# Substitutions in a minibinder against FixT

The target is the nitrogen fixation protein FixT from Pseudomonadota.

Target sequence: MKVMISEGAKGFVAYVAKKDLEEPVVAMEKPGMWGGWARLGNGWIFQMPAYDAPPALPITVEARRLTDREE

Starting binder sequence: SPQLRRLASFLGALEAILARFEALLKKSPGDAELRQEYHKAQTFYDFVAEQFVNEANGDDDGADVAEVNAMIDRKIAQLQRYVARAERNQ

Folding the sequences together gives this model.
């Protein structure tokens, strides 16, 4: 699923164009979000791709939406 | 196909909206909110372009075409209202 990550005034924001859904990132496994899970304000969780260095924002990435048992 | 023509029409409307965003940003290049809304609109354009490519390739994933088209219609109307309001406020 494609997710656009940007930096808003209060931290990271995710946009999912397929659903026209914008949510804050409210928790993350790793500082900076990449290579770990990220939780959105609506409760959705994505497995984020890994990068050798943090990419410039905004960026659209392919992320896998996790099921509840993968929390 | 009728769906390809519909998707091309949507892309045309979104291109016009993106041009209006670009004109707004030229007048207000430091407006962070406007720039973020522009990036979301570009991302939505890319989503619709992907639907066009998938349709052209015959890659139907079982999505309800009427629901997808209705969502795209609503987003275009929402973006048109946004840019019109932003233009009035400049």
């Amino acid at each position: 699923m494609k997710v656009m990550i940007s930096e808003g005034a209060k931290g990271f924001v995710a946009y999912v164009a397929k659903k026209d859904l914008e949510e804050p990132v409210v928790a993350m496994e790793k500082p900076g979000m990449w290579g770990g899970w990220a939780r959105l304000g609506n409760g959705w969780i994505f497995q984020m791709p890994a990068y050798d260095a943090p990419p410039a924002l905004p960026i659209t990435v392919e992320a896998r939406r996790l099921t509840d048992r993968e929390e | 196909s009728p769906q390809l023509r519909r998707l091309a029409s949507f892309l045309g409307a979104l291109e016009a909206i993106l041009a209006r965003f670009e004109a707004l940003l030229k007048k207000s290049p430091g407006d962070a909110e406007l720039r973020q809304e522009y990036h979301k609109a570009q991302t939505f354009y890319d989503f619709v372009a992907e639907q066009f490519v998938n349709e052209a390739n015959g890659d139907d994933d079982g999505a309800d075409v009427a629901e997808v088209n209705a969502m795209i219609d609503r987003k275009i109307a929402q973006l048109q209202r946004y840019v019109a309001r932003a233009e009035r406020n400049q």

All structures and outcomes here are computational predictions of the binding interface, not measurements.

## 1. Position 43

Problem: The starting design is the current lead, and its T43, on helix 2, rests against target M4 and Y15. Does T to D at position 43 gain or lose predicted affinity?

Solution: It loses a great deal. The variant cannot be placed reliably on the target. In this sequence, a charge beside those largely nonpolar side chains may be hard to accommodate.

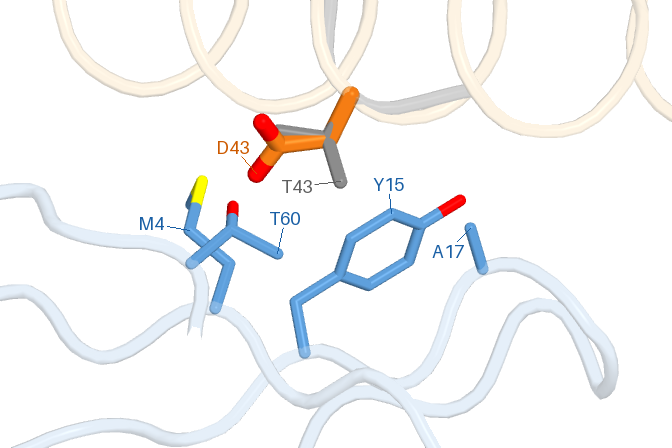
T to D at position 43, overlaid on the lead's pose, with the old side chain gray, the new one orange and target M4, Y15, A17 and T60 blue. Each close-up shows one of several predicted models, with close polar atoms joined by dashes; only those that persist from model to model count as bonds in the text.

## 2. Position 44

Problem: Binder F44, on helix 2, touches target A17. With F to V at position 44, is the variant predicted to bind more tightly than the current lead?

Solution: No, far less tightly. No convincing complex emerges, perhaps because valine is too short to fill the space beside the small alanine.

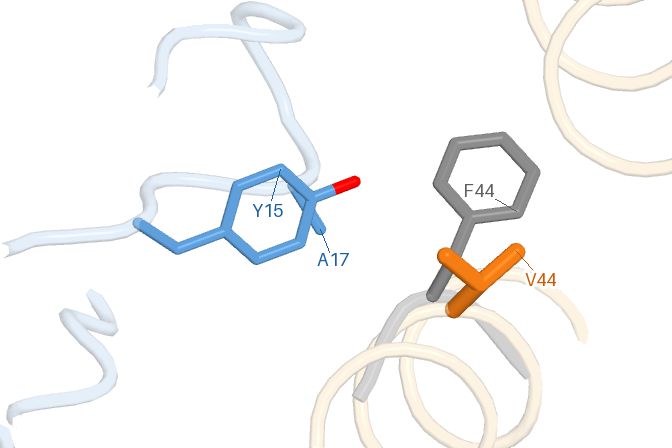
F to V at position 44, near target Y15 and A17.

## 3. Position 36

Problem: Binder Q36, on helix 2, hydrogen-bonds to target S6. In what direction, if any, does Q to I at position 36 move predicted binding?

Solution: Sharply upward, and this variant becomes the current lead. I36 lies against target M4 and P58. Binder H39 and T43 gain hydrogen bonds to target T60, binder K40 shifts its packing from target E22 to M4, and binder E50 loses its salt bridge to target K2. A branched, nonpolar side chain probably seats the helix better here than glutamine does.

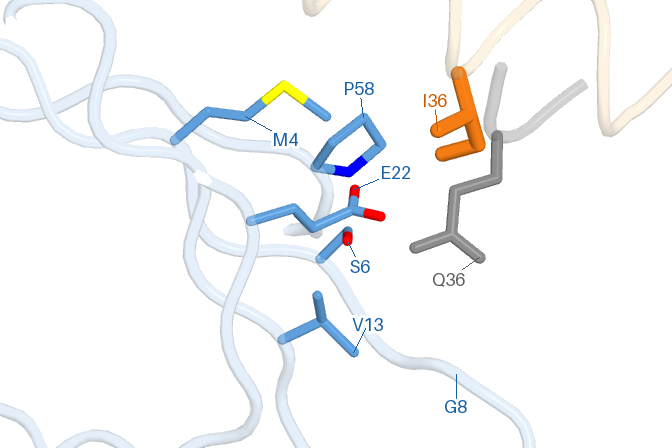
Q to I at position 36, with target M4, S6, E22 and P58 among the residues shown.

## 4. Positions 39, 43 and 78

Problem: Binder H39 touches target M4 and P58, binder T43 touches target K2, M4, Y15 and T60, and both hydrogen-bond to T60. Binder Q78, on helix 3, grazes target D20. What is the predicted effect on binding of H to Q at position 39, T to F at position 43 and Q to N at position 78?

Solution: Roughly neutral, so the lead stays. Q39 keeps only target P58, F43 spreads onto target V3 and A17, and N78 makes no lasting contact. Broader packing may offset the lost hydrogen bonds to T60.

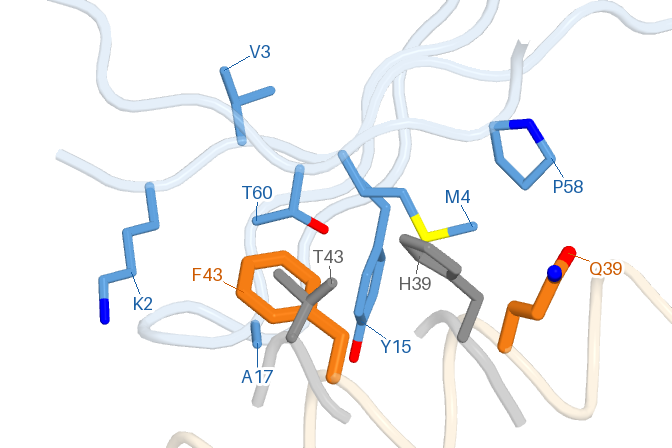
T to F at position 43 and H to Q at position 39, near target M4, Y15, P58 and T60.

## 5. Positions 39, 50 and 71

Problem: Binder H39 meets target M4, P58 and T60, binder E50 sits near the like-charged target E62, and binder M71, on helix 3, brushes target A17, K18 and D20. With H to R at position 39, E to L at position 50 and M to F at position 71, is the binder expected to hold on more firmly?

Solution: No, much less firmly. The variant finds no dependable placement. Larger side chains may crowd the interface, but no single substitution can be blamed.

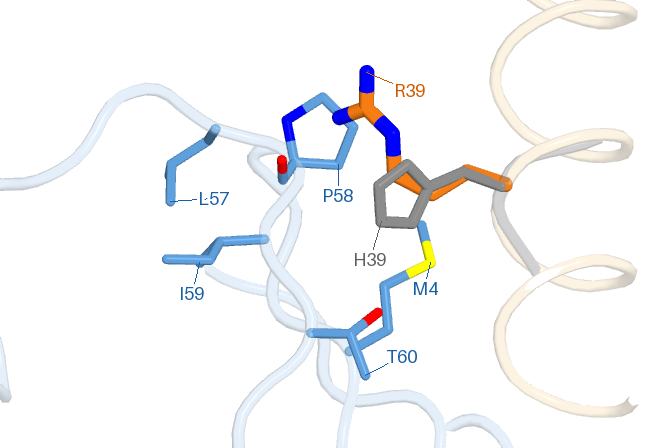
H to R at position 39, overlaid on the lead's pose near target M4, P58 and T60.

## 6. Positions 36, 43 and 86

Problem: Binder I36 touches target M4 and P58, while binder T43 touches target K2, M4 and Y15 and hydrogen-bonds to T60. Binder A86, on helix 3, has no regular contact. Do I to V at position 36, T to D at position 43 and A to V at position 86 make a weaker predicted binder?

Solution: No, a stronger one, and all three carry forward in the current lead. V36 rests on target S6, D43 packs against and hydrogen-bonds to target T60, and V86 stays clear. Binder M71 now settles against target K19 and D20. Aspartate was harmful in variant 1, so its effect seems to depend on its surroundings, possibly on a nonpolar residue at position 36. The gain cannot be assigned to one substitution.

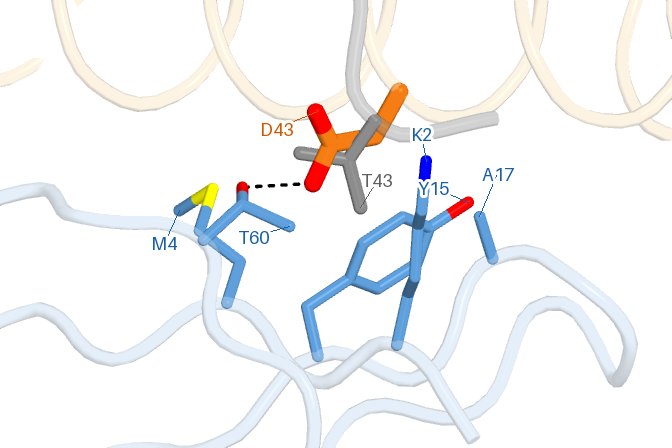
T to D at position 43, near target K2, M4, Y15, A17 and T60.

## 7. Position 40

Problem: Binder K40, on helix 2, lies along target M4 and Y15 and forms a salt bridge with E22. Does K to N at position 40 gain or lose predicted affinity?

Solution: It loses heavily, and the modelled complex becomes unreliable. Asparagine probably lacks both the length to cover the nonpolar surface and the charge to pair with glutamate.

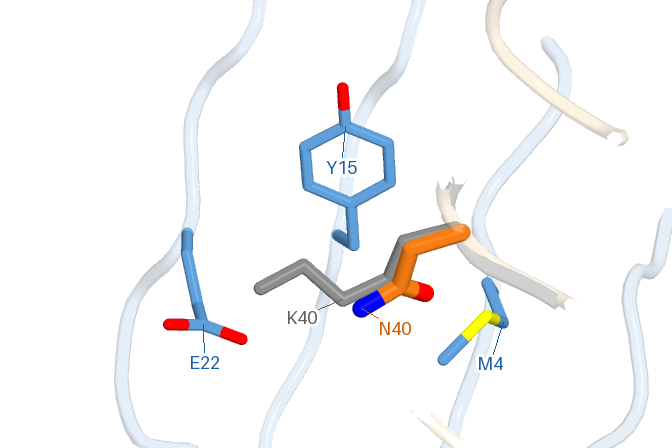
K to N at position 40, overlaid on the lead's pose near target M4, Y15 and E22.

## 8. Position 47

Problem: Binder F47, on helix 2, leans on target A17 and K18. With F to Y at position 47, is the variant predicted to bind more tightly than the current lead?

Solution: No, about as tightly, and F47 stays. Y47 keeps the contact with K18 but not A17, suggesting that either aromatic ring serves beside this target loop.

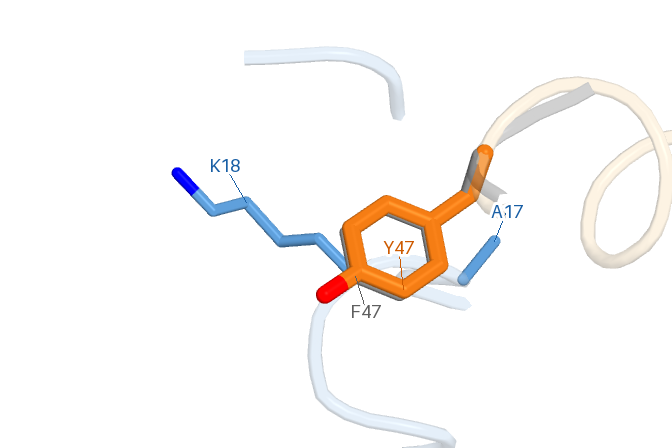
F to Y at position 47, near target A17 and K18.

## 9. Positions 40, 43 and 44

Problem: Binder K40 engages target M4, Y15 and E22, binder D43 hydrogen-bonds to target T60, and binder F44 skims target Y15, A17 and D20. Which way, if any, do K to R at position 40, D to A at position 43 and F to L at position 44 move predicted binding?

Solution: Steeply downward. R40 preserves lysine's contacts, A43 touches target Y15, and L44 scarcely reaches A17. Target T60 loses its hydrogen bonds to binder positions 39 and 43, and binder F47 leaves target A17. These losses may outweigh a new salt bridge from binder R74 to target D20, though the substitutions' shares are unknown.

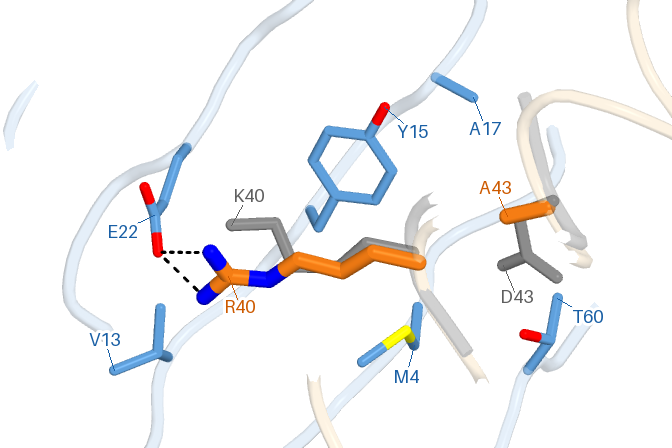
K to R at position 40 and D to A at position 43, near target M4, Y15, E22 and T60.

## 10. Positions 36, 51 and 77

Problem: Binder V36 touches target S6, while binder Q51 (helix 2) and A77 (helix 3) have no lasting target contact. What is the predicted effect on binding of V to I at position 36, Q to R at position 51 and A to R at position 77?

Solution: Essentially neutral, so the lead stands. I36 also rests on S6 and neither arginine engages the target, which probably explains the tie.

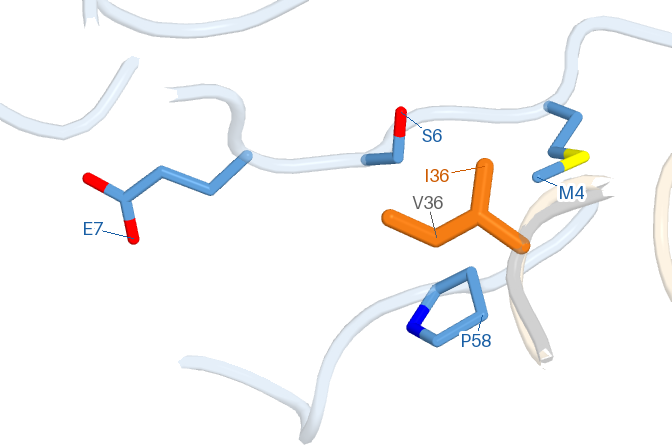
V to I at position 36, near target M4, S6, E7 and P58.

## 11. Positions 39, 40 and 75

Problem: Binder H39 contacts target M4, P58 and T60. Binder K40 covers target M4 and Y15 and pairs with E22, while binder K75, on helix 3, pairs with target D20. Given H to L at position 39, K to M at position 40 and K to H at position 75, would the modelled grip be firmer?

Solution: No, far less firm, with no trustworthy bound arrangement. Removing the positive partners of E22 and D20 is a plausible cause.

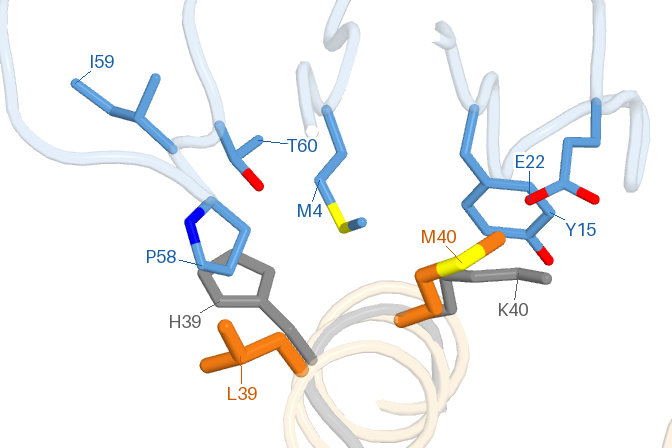
K to M at position 40 and H to L at position 39, overlaid on the lead's pose near target M4, Y15, E22, P58 and T60.

## 12. Position 71

Problem: Binder M71 nestles against target K18, K19 and D20. Does M to D at position 71 weaken predicted binding?

Solution: Yes, it is weaker. D71 keeps no stable contact despite the nearby target lysines. Aspartate probably cannot replace methionine's long, flexible packing surface, and target D20 may repel it.

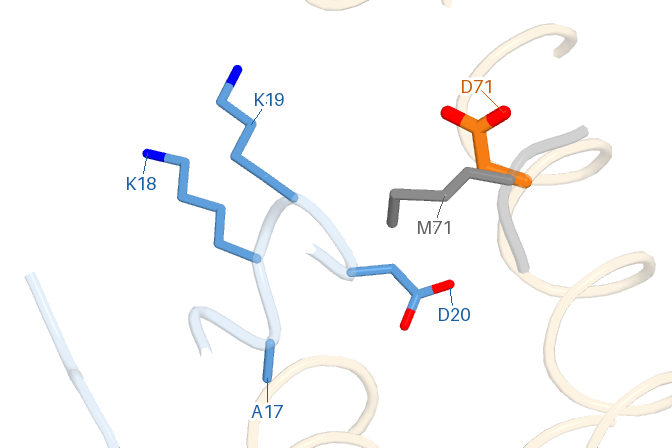
M to D at position 71, near target A17, K18, K19 and D20.

## 13. Position 36

Problem: Binder V36 sits against target S6. Does V to I at position 36, on its own, gain or lose predicted affinity?

Solution: Neither; it is about unchanged, and V36 stays. I36 makes the same contact, so the extra carbon appears to add little. This also suggests that valine was not the main source of the gain in variant 6.

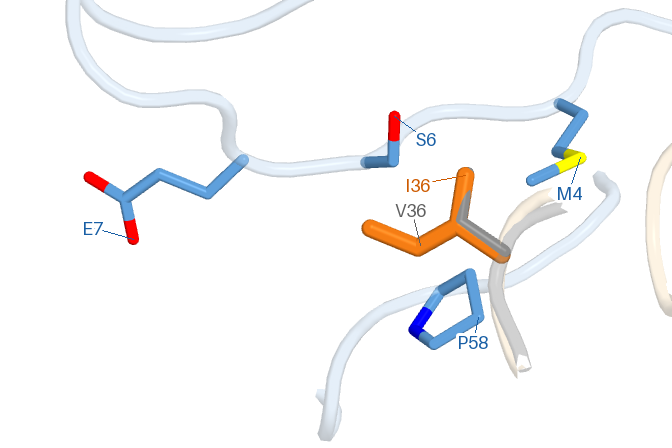
V to I at position 36, beside target M4, S6, E7 and P58.

## 14. Position 39

Problem: Binder H39 touches target M4 and P58 and hydrogen-bonds to T60. With H to L at position 39, is the variant predicted to bind more tightly than the current lead?

Solution: No, about as tightly, and H39 stays. L39 retains only P58, so histidine's hydrogen bond looks dispensable. That points to the lysine substitutions as the likelier trouble in variant 11.

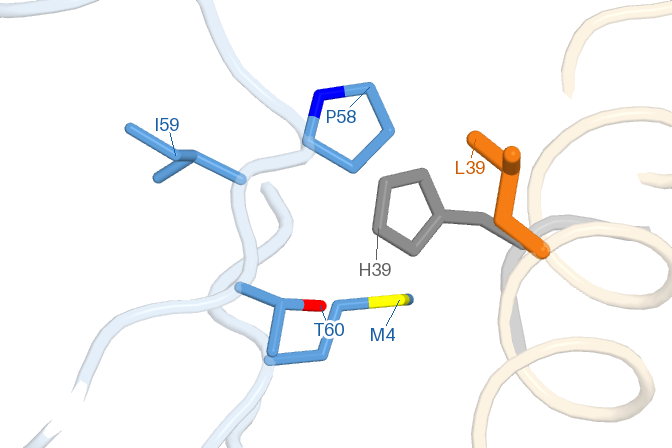
H to L at position 39, near target M4, P58, I59 and T60.

## 15. Position 3

Problem: Binder Q3, on helix 1, has no persistent target contact. In what direction, if any, does Q to E at position 3 move predicted binding?

Solution: It stays about where it was, and the lead is kept. Binder E3 is presumably too far from the target for its charge to matter.

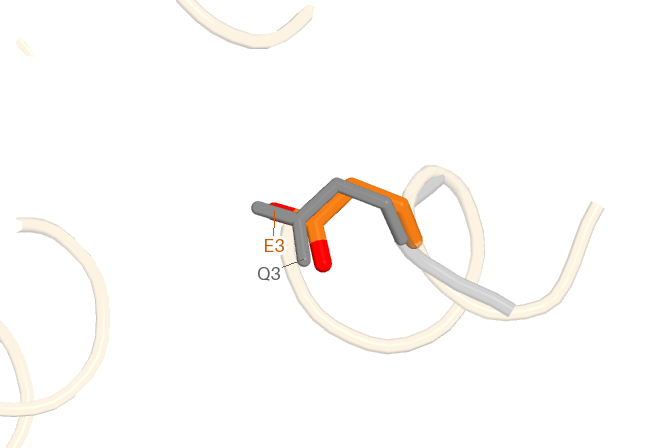
Q to E at position 3, with no target residue close enough to show.

## 16. Positions 12, 19 and 32

Problem: Binder G12 and A19 (helix 1) and A32 (helix 2) make no regular target contact. What is the predicted effect on binding of G to R at position 12, A to K at position 19 and A to K at position 32?

Solution: Neutral, or nearly so, and the lead is unchanged. The likely reason is that none of the new side chains engages the target.

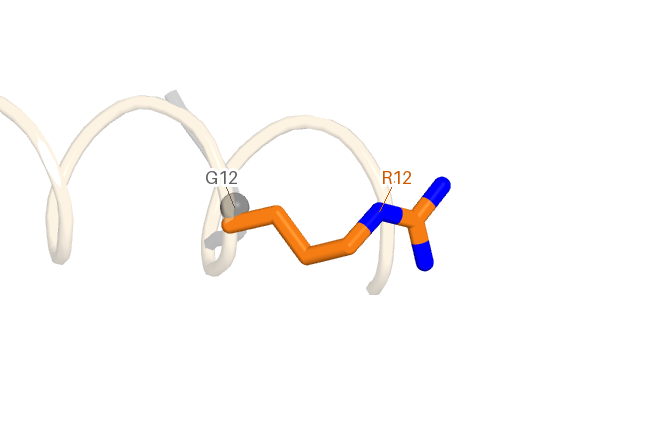
G to R at position 12, with no target residue close enough to show.

## What the predictions favor

The best design is variant 6, predicted to bind far better than the start. It differs from the start by Q to V at position 36, T to D at position 43 and A to V at position 86.

Final binder sequence: SPQLRRLASFLGALEAILARFEALLKKSPGDAELRVEYHKAQDFYDFVAEQFVNEANGDDDGADVAEVNAMIDRKIAQLQRYVARVERNQ

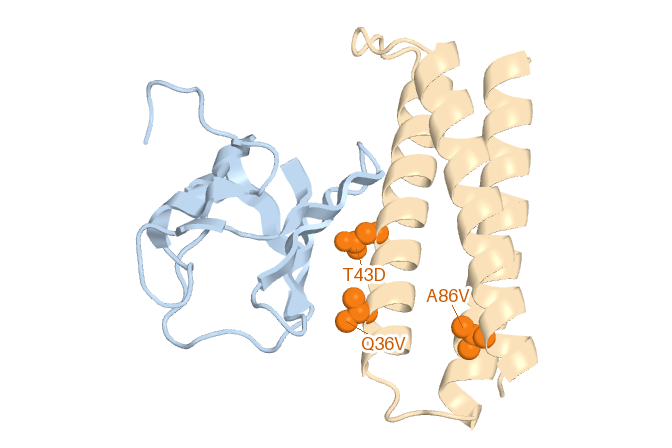
The final complex, with the target pale blue, the binder pale orange and side chains that differ from the start as orange spheres.

On binder helix 2, the predictions favor valine or isoleucine at position 36 and a long, positive side chain at position 40, where lysine crosses target M4 and Y15 to reach E22. Position 43 hydrogen-bonds to target T60 in both improved designs, though aspartate fares badly there in the starting sequence. Phenylalanine is favored at position 44, position 47 accepts phenylalanine or tyrosine, and position 39 accepts histidine or leucine.

On binder helix 3, they favor methionine at position 71 against target K18, K19 and D20. Binder K75 pairs with D20 and is probably worth keeping, although it is never changed alone.

The changes to avoid are shrinking binder F44 to valine, making position 40 short and neutral, and putting aspartate at position 71. Added charges away from the interface bring no predicted benefit.